The target was the mRNA interferase MazF from Pseudonocardiaceae.

Target sequence: MSPLRGEIWDTNRPHLTQVLVVSGGMYNALPDVPQVLVVPVVQDDFPGGWSVAVGEGSFAVVDRISPFRKAWLTKQKRRVDTGALTDVNNALFKILATE

Starting nanobody, numbered sequentially along the chain: QVQLVESGGGLVQPGGSLRLSCVDSRSGLYLRTPNWYRQAPGKERELVAALGSDGKTNYADSVKGRFTISRDNAKNTVYLQMRDLKPEDTAVYYCNLVDIMYDEESPWGQGTQVTVSS

The two are predicted to dock like this:
């Protein structure tokens, strides 16, 4: 099943245990694209940069947006609420804005 | 380039305690998981302790319950608290930092010698 934007997934990576999917459903569903765009999800005492609270003591580190192989996603854990996802979008817009 | 400096080693009797420190004054601990390794003479470097981005710790079985990894983000310092030290803990101890996105390790420092003997 294709990952959806706003979902937090466990990963098979040794050091990055959770990510938030931030790419949209049309991109995520493309059959020839082996990746989605994610941001790391970390706990509250981890030194992060531009972080947004996403519930359960977790923070999305939005300035580390990155391609991430679909095959590295192991289990969908939850979906962030609309308010948290709006905060993530706003942080990304601030990072990407040029003027 | 990240440059880590380990300290706090020394000579200690069995049952004693030491606290190792590892300092990075440049980029700090930002988005990196700290790890402690050790290397005894004639042996391979082995992982001793790790502190994950999820806040969970992982310890080698031989040190579990005796060693505690921690960090002070304000000082960009990683600690390894060692208690109930045994002769088999004798080694050079190294820290490193791993970038959580790409699993890229910092270069090794000089390490700090821990010697446990009567």
């Amino acid at each position: 099943m294709s990952p959806l934007r706003g979902e937090i997934w466990d990963t098979n990576r040794p050091h990055l245990t959770q990510v938030l999917v931030v790419s949209g459903g049309m991109y995520n569903a493309l059959p020839d694209v082996p990746q989605v765009l994610v941001v790391p999800v970390v706990q509250d005492d981890f030194p992060g940069g531009w972080s947004v609270a996403v519930g359960e003591g977790s923070f999305a580190v939005v300035d580390r947006i990155s391609p991430f192989r679909k095959a590295w996603l192991t289990k969908q854990k939850r979906r962030v609420d609309t308010g948290a996802l709006t905060d993530v979008n706003n942080a990304l817009f601030k990072i990407l804005a040029t003027e | 380039q990240v440059q880590l400096v380990e300290s706090g080693g020394g000579l200690v009797q069995p049952g004693g305690s030491l606290r190792l420190s590892c300092v990075d004054s440049r980029s700090g601990l930002y988005l990196r998981t700290p790890n402690w390794y050790r290397q005894a003479p004639g042996k391979e470097r082995e992982l001793v302790a790790a502190l994950g981005s999820d806040g969970k710790t992982n310890y080698a079985d031989s040190v579990k319950g005796r060693f505690t990894i921690s960090r002070d983000n304000a000082k960009n310092t990683v600690y390894l608290q060692m208690r109930d030290l045994k002769p088999e803990d004798t080694a050079v101890y190294y820290c490193n930092l791993v970038d959580i996105m790409y699993d890229e390790e910092s270069p090794w420092g000089q390490g700090t010698q821990v010697t446990v003997s009567s």

Every structure and every verdict on binding came from prediction rather than measurement.

The first mutant was L31->R/D99->S. In the starting nanobody, L31 of CDR1 rested against target V61 and R64, while D99 of CDR3 formed a salt bridge with that same arginine. Predicted binding by the mutant trailed far behind that of the start, which remained the working design. No reliable pose emerged. Putting a positive charge beside R64 while removing its acidic partner was plausibly unfavorable, though the two effects could not be separated.

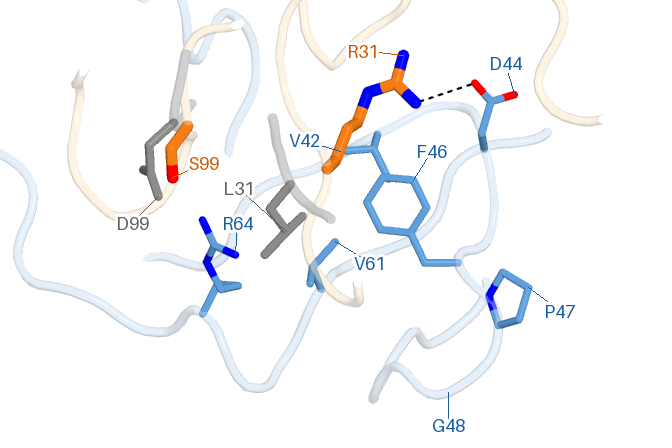
L31->R/D99->S near target V61 and R64, with old side chains in gray, new ones in orange and target residues in blue. Only one of the repeated predictions is pictured each time, with dashes for its possible hydrogen bonds; the text counts only contacts that most of the models share.

Y30->E/I100->P changed Y30 in CDR1, which contacted target G49 and R64 and hydrogen-bonded to D63, and I100 in CDR3, which lay against target H15 and L16. What this pair did to predicted binding was reduce it. The placement became uncertain. Glutamate may have been repelled by D63, and proline may have distorted CDR3.

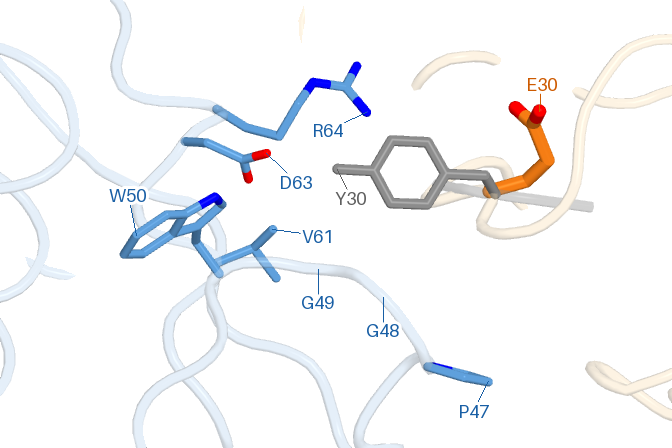
Y30->E with target G49, D63 and R64.

S53->K replaced a CDR2 serine that hydrogen-bonded to the backbone of target H15 and made a backbone-to-backbone bond with Q43. In terms of modelled binding, this left the nanobody on par with the working design, and it was not kept. The pose shifted, and the lysine bonded to the backbone of target T11 and R13 while lying along P14, H15 and L16. Binder Y30 gained target V42 but lost its bond to D63, and binder T33 met target H15. Gains and losses apparently canceled.

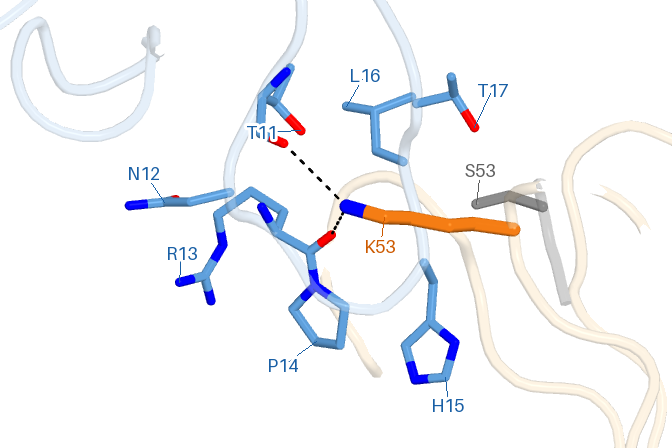
S53->K near target T11, R13 and H15, with the old binder laid onto the new pose.

Next came M101->I in CDR3, where methionine touched target L16 and P40. The result was a predicted looser binder than the working design. It had no dependable pose. Isoleucine is also hydrophobic but branches next to the backbone, suggesting that this site needed a longer, more flexible side chain.

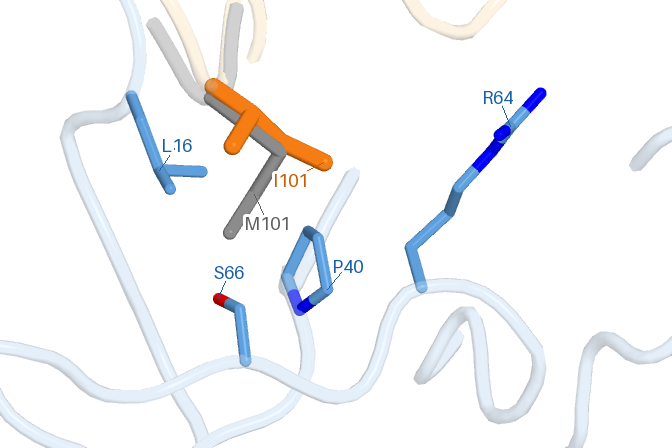
M101->I with target L16, P40, R64 and S66.

Y30->W/I100->W enlarged both the tyrosine beside target G49, D63 and R64 and the isoleucine on target H15 and L16. The computed effect on binding was a reduction. The complex could not be modelled with confidence, perhaps because one or both tryptophans were too bulky.

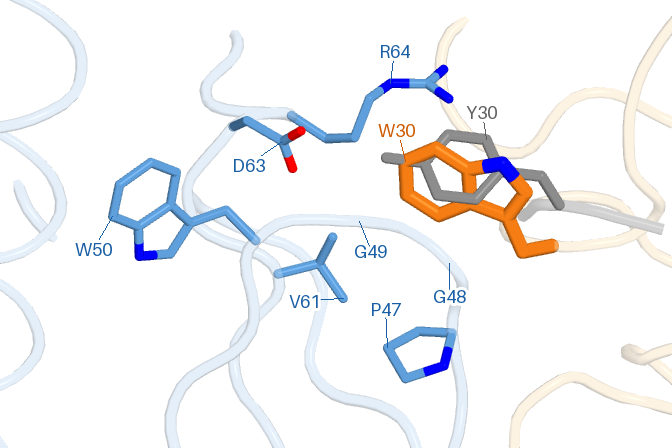
Y30->W with target G49, D63 and R64.

Y30->F/M101->Q removed the tyrosine hydroxyl near target D63 and swapped the methionine on target L16 and P40 for an amide of similar length. Predicted binding surpassed that of the start, and this mutant became the working design. F30 now sat against target F46 and V61, a nonpolar surface suited to a plain aromatic ring. Q101 lay along target R64 and hydrogen-bonded to its side chain, its backbone and S66. Binder I100 also gained a backbone bond with target L16. Either mutation, or both, could have supplied the benefit.

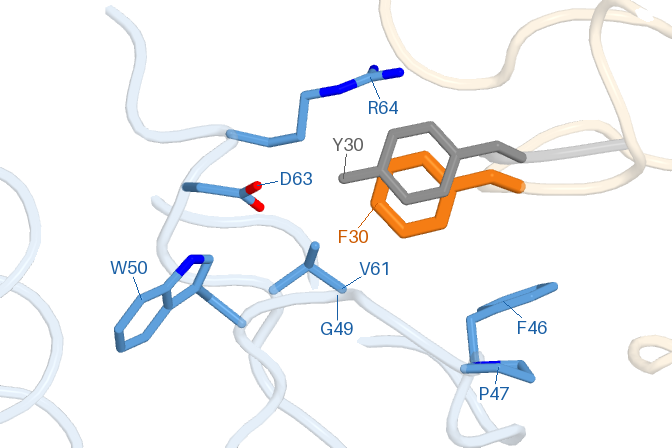
Y30->F with target F46, V61 and D63.

L31->E put an acid in place of the leucine on target V61 and R64. What it did to expected binding was cut it sharply. No credible pose remained. Although glutamate might have paired with R64, nonpolar packing on V61 and the arginine's stem seemed to matter more.

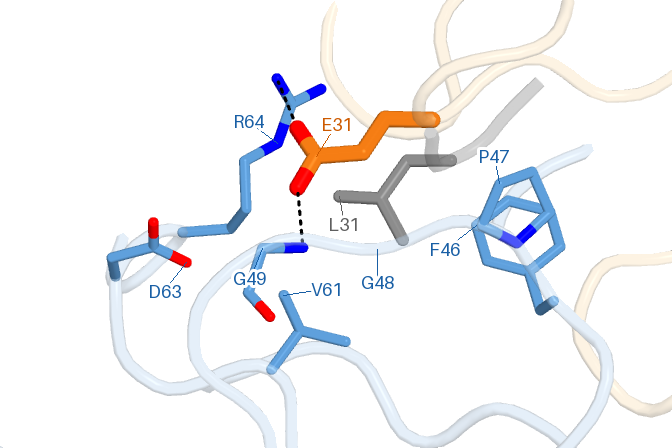
L31->E with target V61, D63 and R64.

G55->S/D99->S altered a CDR2 glycine that only grazed target Q43, along with the aspartate paired with target R64. In terms of predicted binding, the mutant was far inferior to the working design. Its position on the target was unresolved. The lost salt bridge, shared with the first mutant, was the likelier cause, although serine might also have strained CDR2.

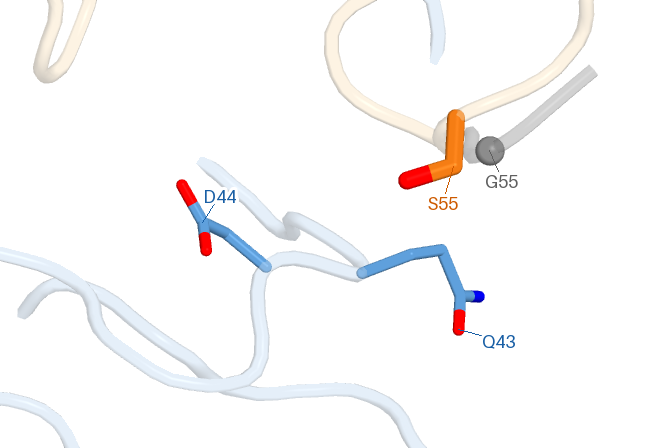
G55->S with target Q43 and D44.

In L31->T/D103->N, the leucine on target V61 and R64 was changed together with CDR3 D103, which formed a salt bridge with target R13 and touched H15. The resulting nanobody was computed to bind more loosely than the working design. T31 kept both contacts and added a hydrogen bond to R64, and binder I100 reached target P40, but N103 merely brushed target P14 and H15. The missing charge or the smaller nonpolar surface may have outweighed those gains.

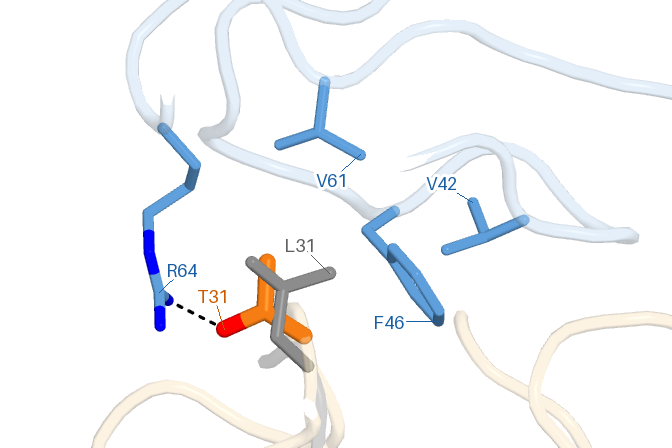
L31->T with target V61 and R64.

Q101->V/Y102->N involved the CDR3 glutamine bonded to target R64 and S66 and the neighboring tyrosine, which scarcely reached R64. Judged against the working design, the predicted effect on binding was a decline. V101 still touched R64 but made no hydrogen bonds, N102 had no lasting contact, and binder I100 lost its backbone bond with target L16. As with isoleucine, a branched residue at 101 seemed a poor substitute for a long one.

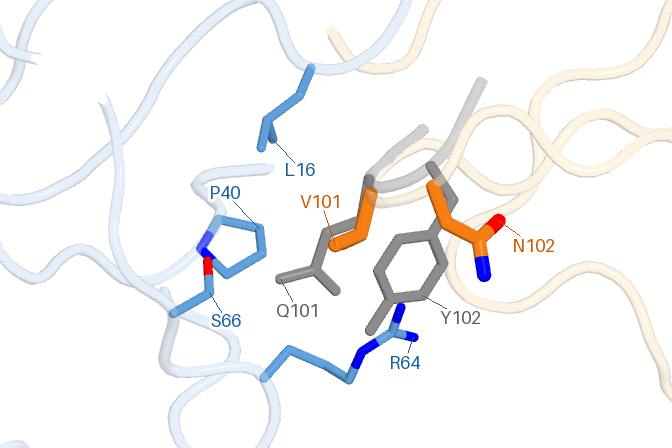
Q101->V/Y102->N with target L16, R64 and S66.

F30->I/G55->I replaced the ring on target F46 and V61 and the glycine at the edge of target Q43. Modelled binding fell below that of the working design. I55 settled against Q43, while I30 kept F46 but lost V61. Isoleucine may have been too short to span the patch, though giving up the flexible glycine could also have hurt.

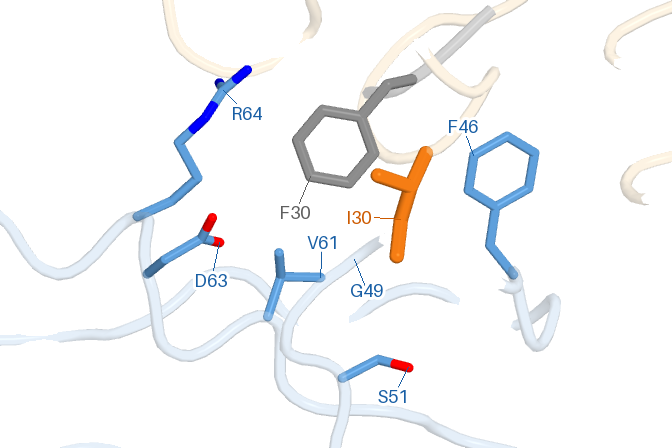
F30->I with target F46 and V61.

L31->E/D99->H changed the leucine on target V61 and R64 and the aspartate paired with R64. What the pair did to predicted binding was weaken it greatly. No trustworthy pose was found, so the new acid showed no sign of standing in for the old one. Because L31->E had been very damaging alone, this said little about histidine.

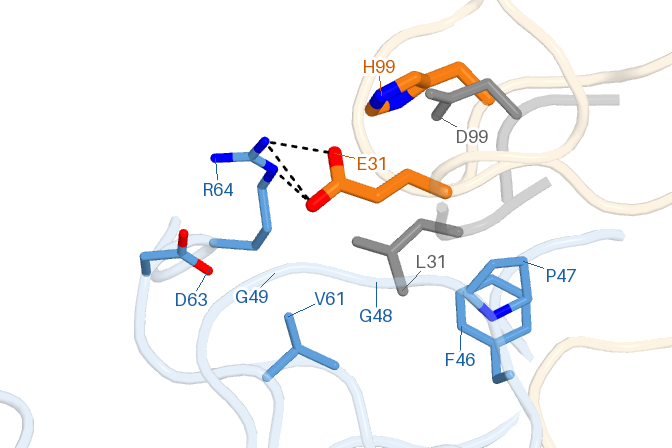
L31->E/D99->H with target V61 and R64.

I100->N concerned the isoleucine that lay on target H15 and L16 and shared a backbone bond with L16. In terms of computed binding, it made the nanobody far inferior to the working design. The pose was no longer well defined. Asparagine is similar in size but polar, which, alongside the proline and tryptophan mutants, pointed to a need for a medium-sized hydrophobic residue with a free backbone NH.

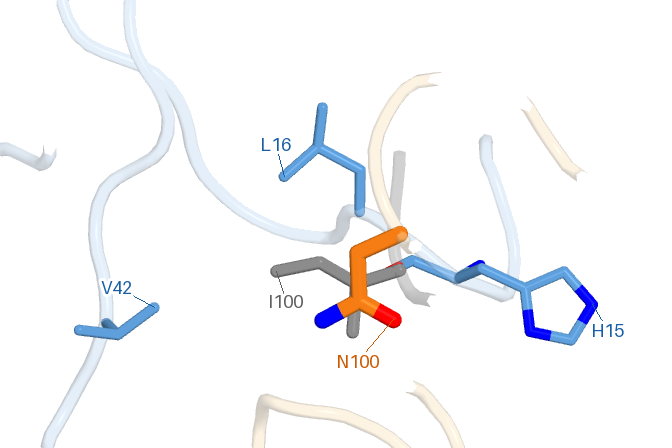
I100->N with target H15, L16 and V42.

S53->A/D103->T removed the serine hydroxyl near the backbone of target H15 and the acid paired with target R13. This mutant was a predicted looser binder than the working design. It gave no convincing pose. Either lost polar interaction might have been responsible, since lysine at 53 had at least made replacement hydrogen bonds.

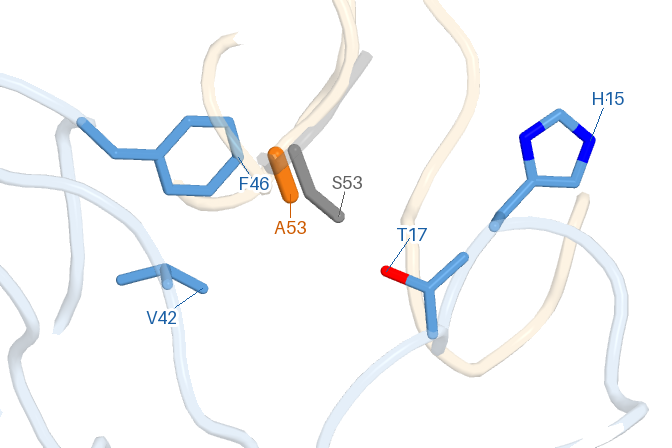
S53->A with target H15, T17 and V42.

G52->Y/D103->E added a ring at a CDR2 glycine that had no consistent target contact and lengthened the aspartate on target R13 and H15. The predicted effect on binding was an improvement, and the mutant became the working design. Y52 only skimmed target P14 and H15, as did E103, which kept just a faint contact with R13 in place of the salt bridge. Elsewhere, binder T33, S53 and D54 gained packing on target H15, V42 and Q18, respectively. The benefit may thus have been indirect, through better seating of the loops, and could not be assigned to either mutation.

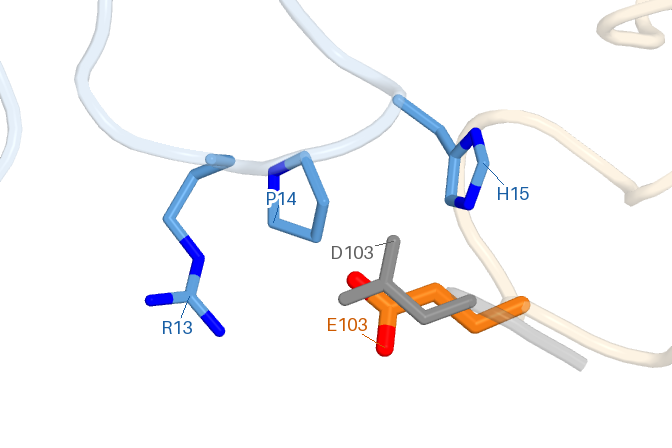
D103->E with target R13, P14 and H15.

P34->A changed a CDR1 proline that made no sustained contact with the target. Predicted binding exceeded that of the working design, and the mutation was kept. A34 made no steady contact either, but binder F30 gained target V42 and D44, and framework R71 hydrogen-bonded to the backbone of target Q43. Removing proline's constraint presumably let CDR1 settle more closely.

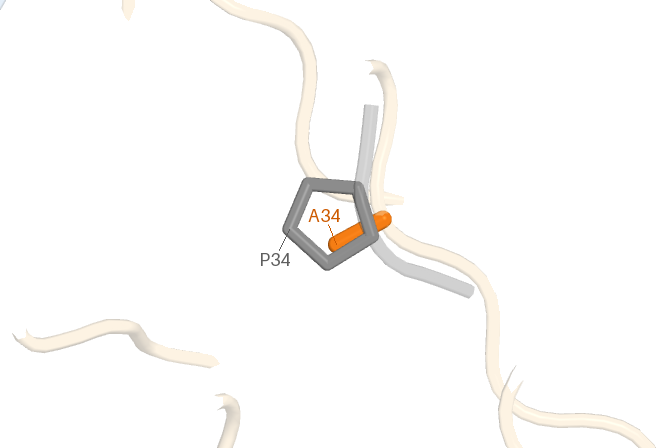
P34->A, with no target residue close enough to be drawn.

The best design overall carried Y30->F/P34->A/G52->Y/M101->Q/D103->E. Its predicted binding was far better than that of the start, although the modelled interface was only moderately confident.

Final sequence: QVQLVESGGGLVQPGGSLRLSCVDSRSGLFLRTANWYRQAPGKERELVAALYSDGKTNYADSVKGRFTISRDNAKNTVYLQMRDLKPEDTAVYYCNLVDIQYEEESPWGQGTQVTVSS

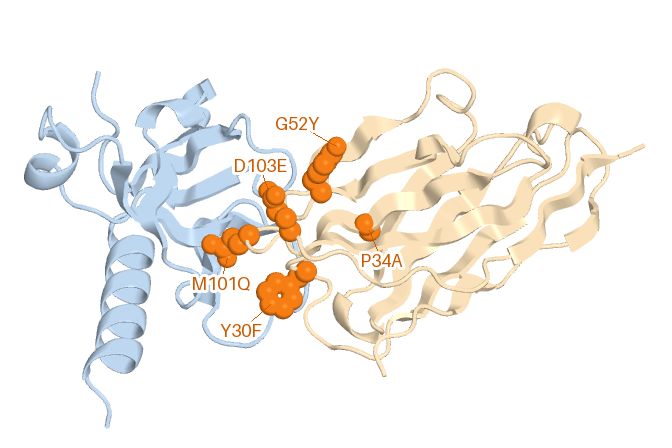
The final complex, with the target in pale blue, the binder in pale orange and side chains that differ from the start as orange spheres.

Taken together, the predictions favored nonpolar packing combined with well-placed polar partners for target R64. Single mutations made the clearest case for binder L31 on target V61 and R64, and for binder I100 on target H15, L16 and P40. Phenylalanine suited binder position 30, finishing against target V42, D44, P47 and V61. Around target R64, the preferred binder residues were an acid at 99 and a long, unbranched glutamine at 101 that also reached target S66, though both were judged only in paired mutants.

In support, binder S53 kept its backbone bond with target Q43, alanine was preferred to proline at 34, and the Y52/E103 pair ended on target T17 and H15, respectively. The predictions argued against charge at binder position 31, a polar residue at 100 and branched residues at 101. Less directly, they disfavored losing the acid at 99, glutamate or tryptophan at 30, and proline or tryptophan at 100.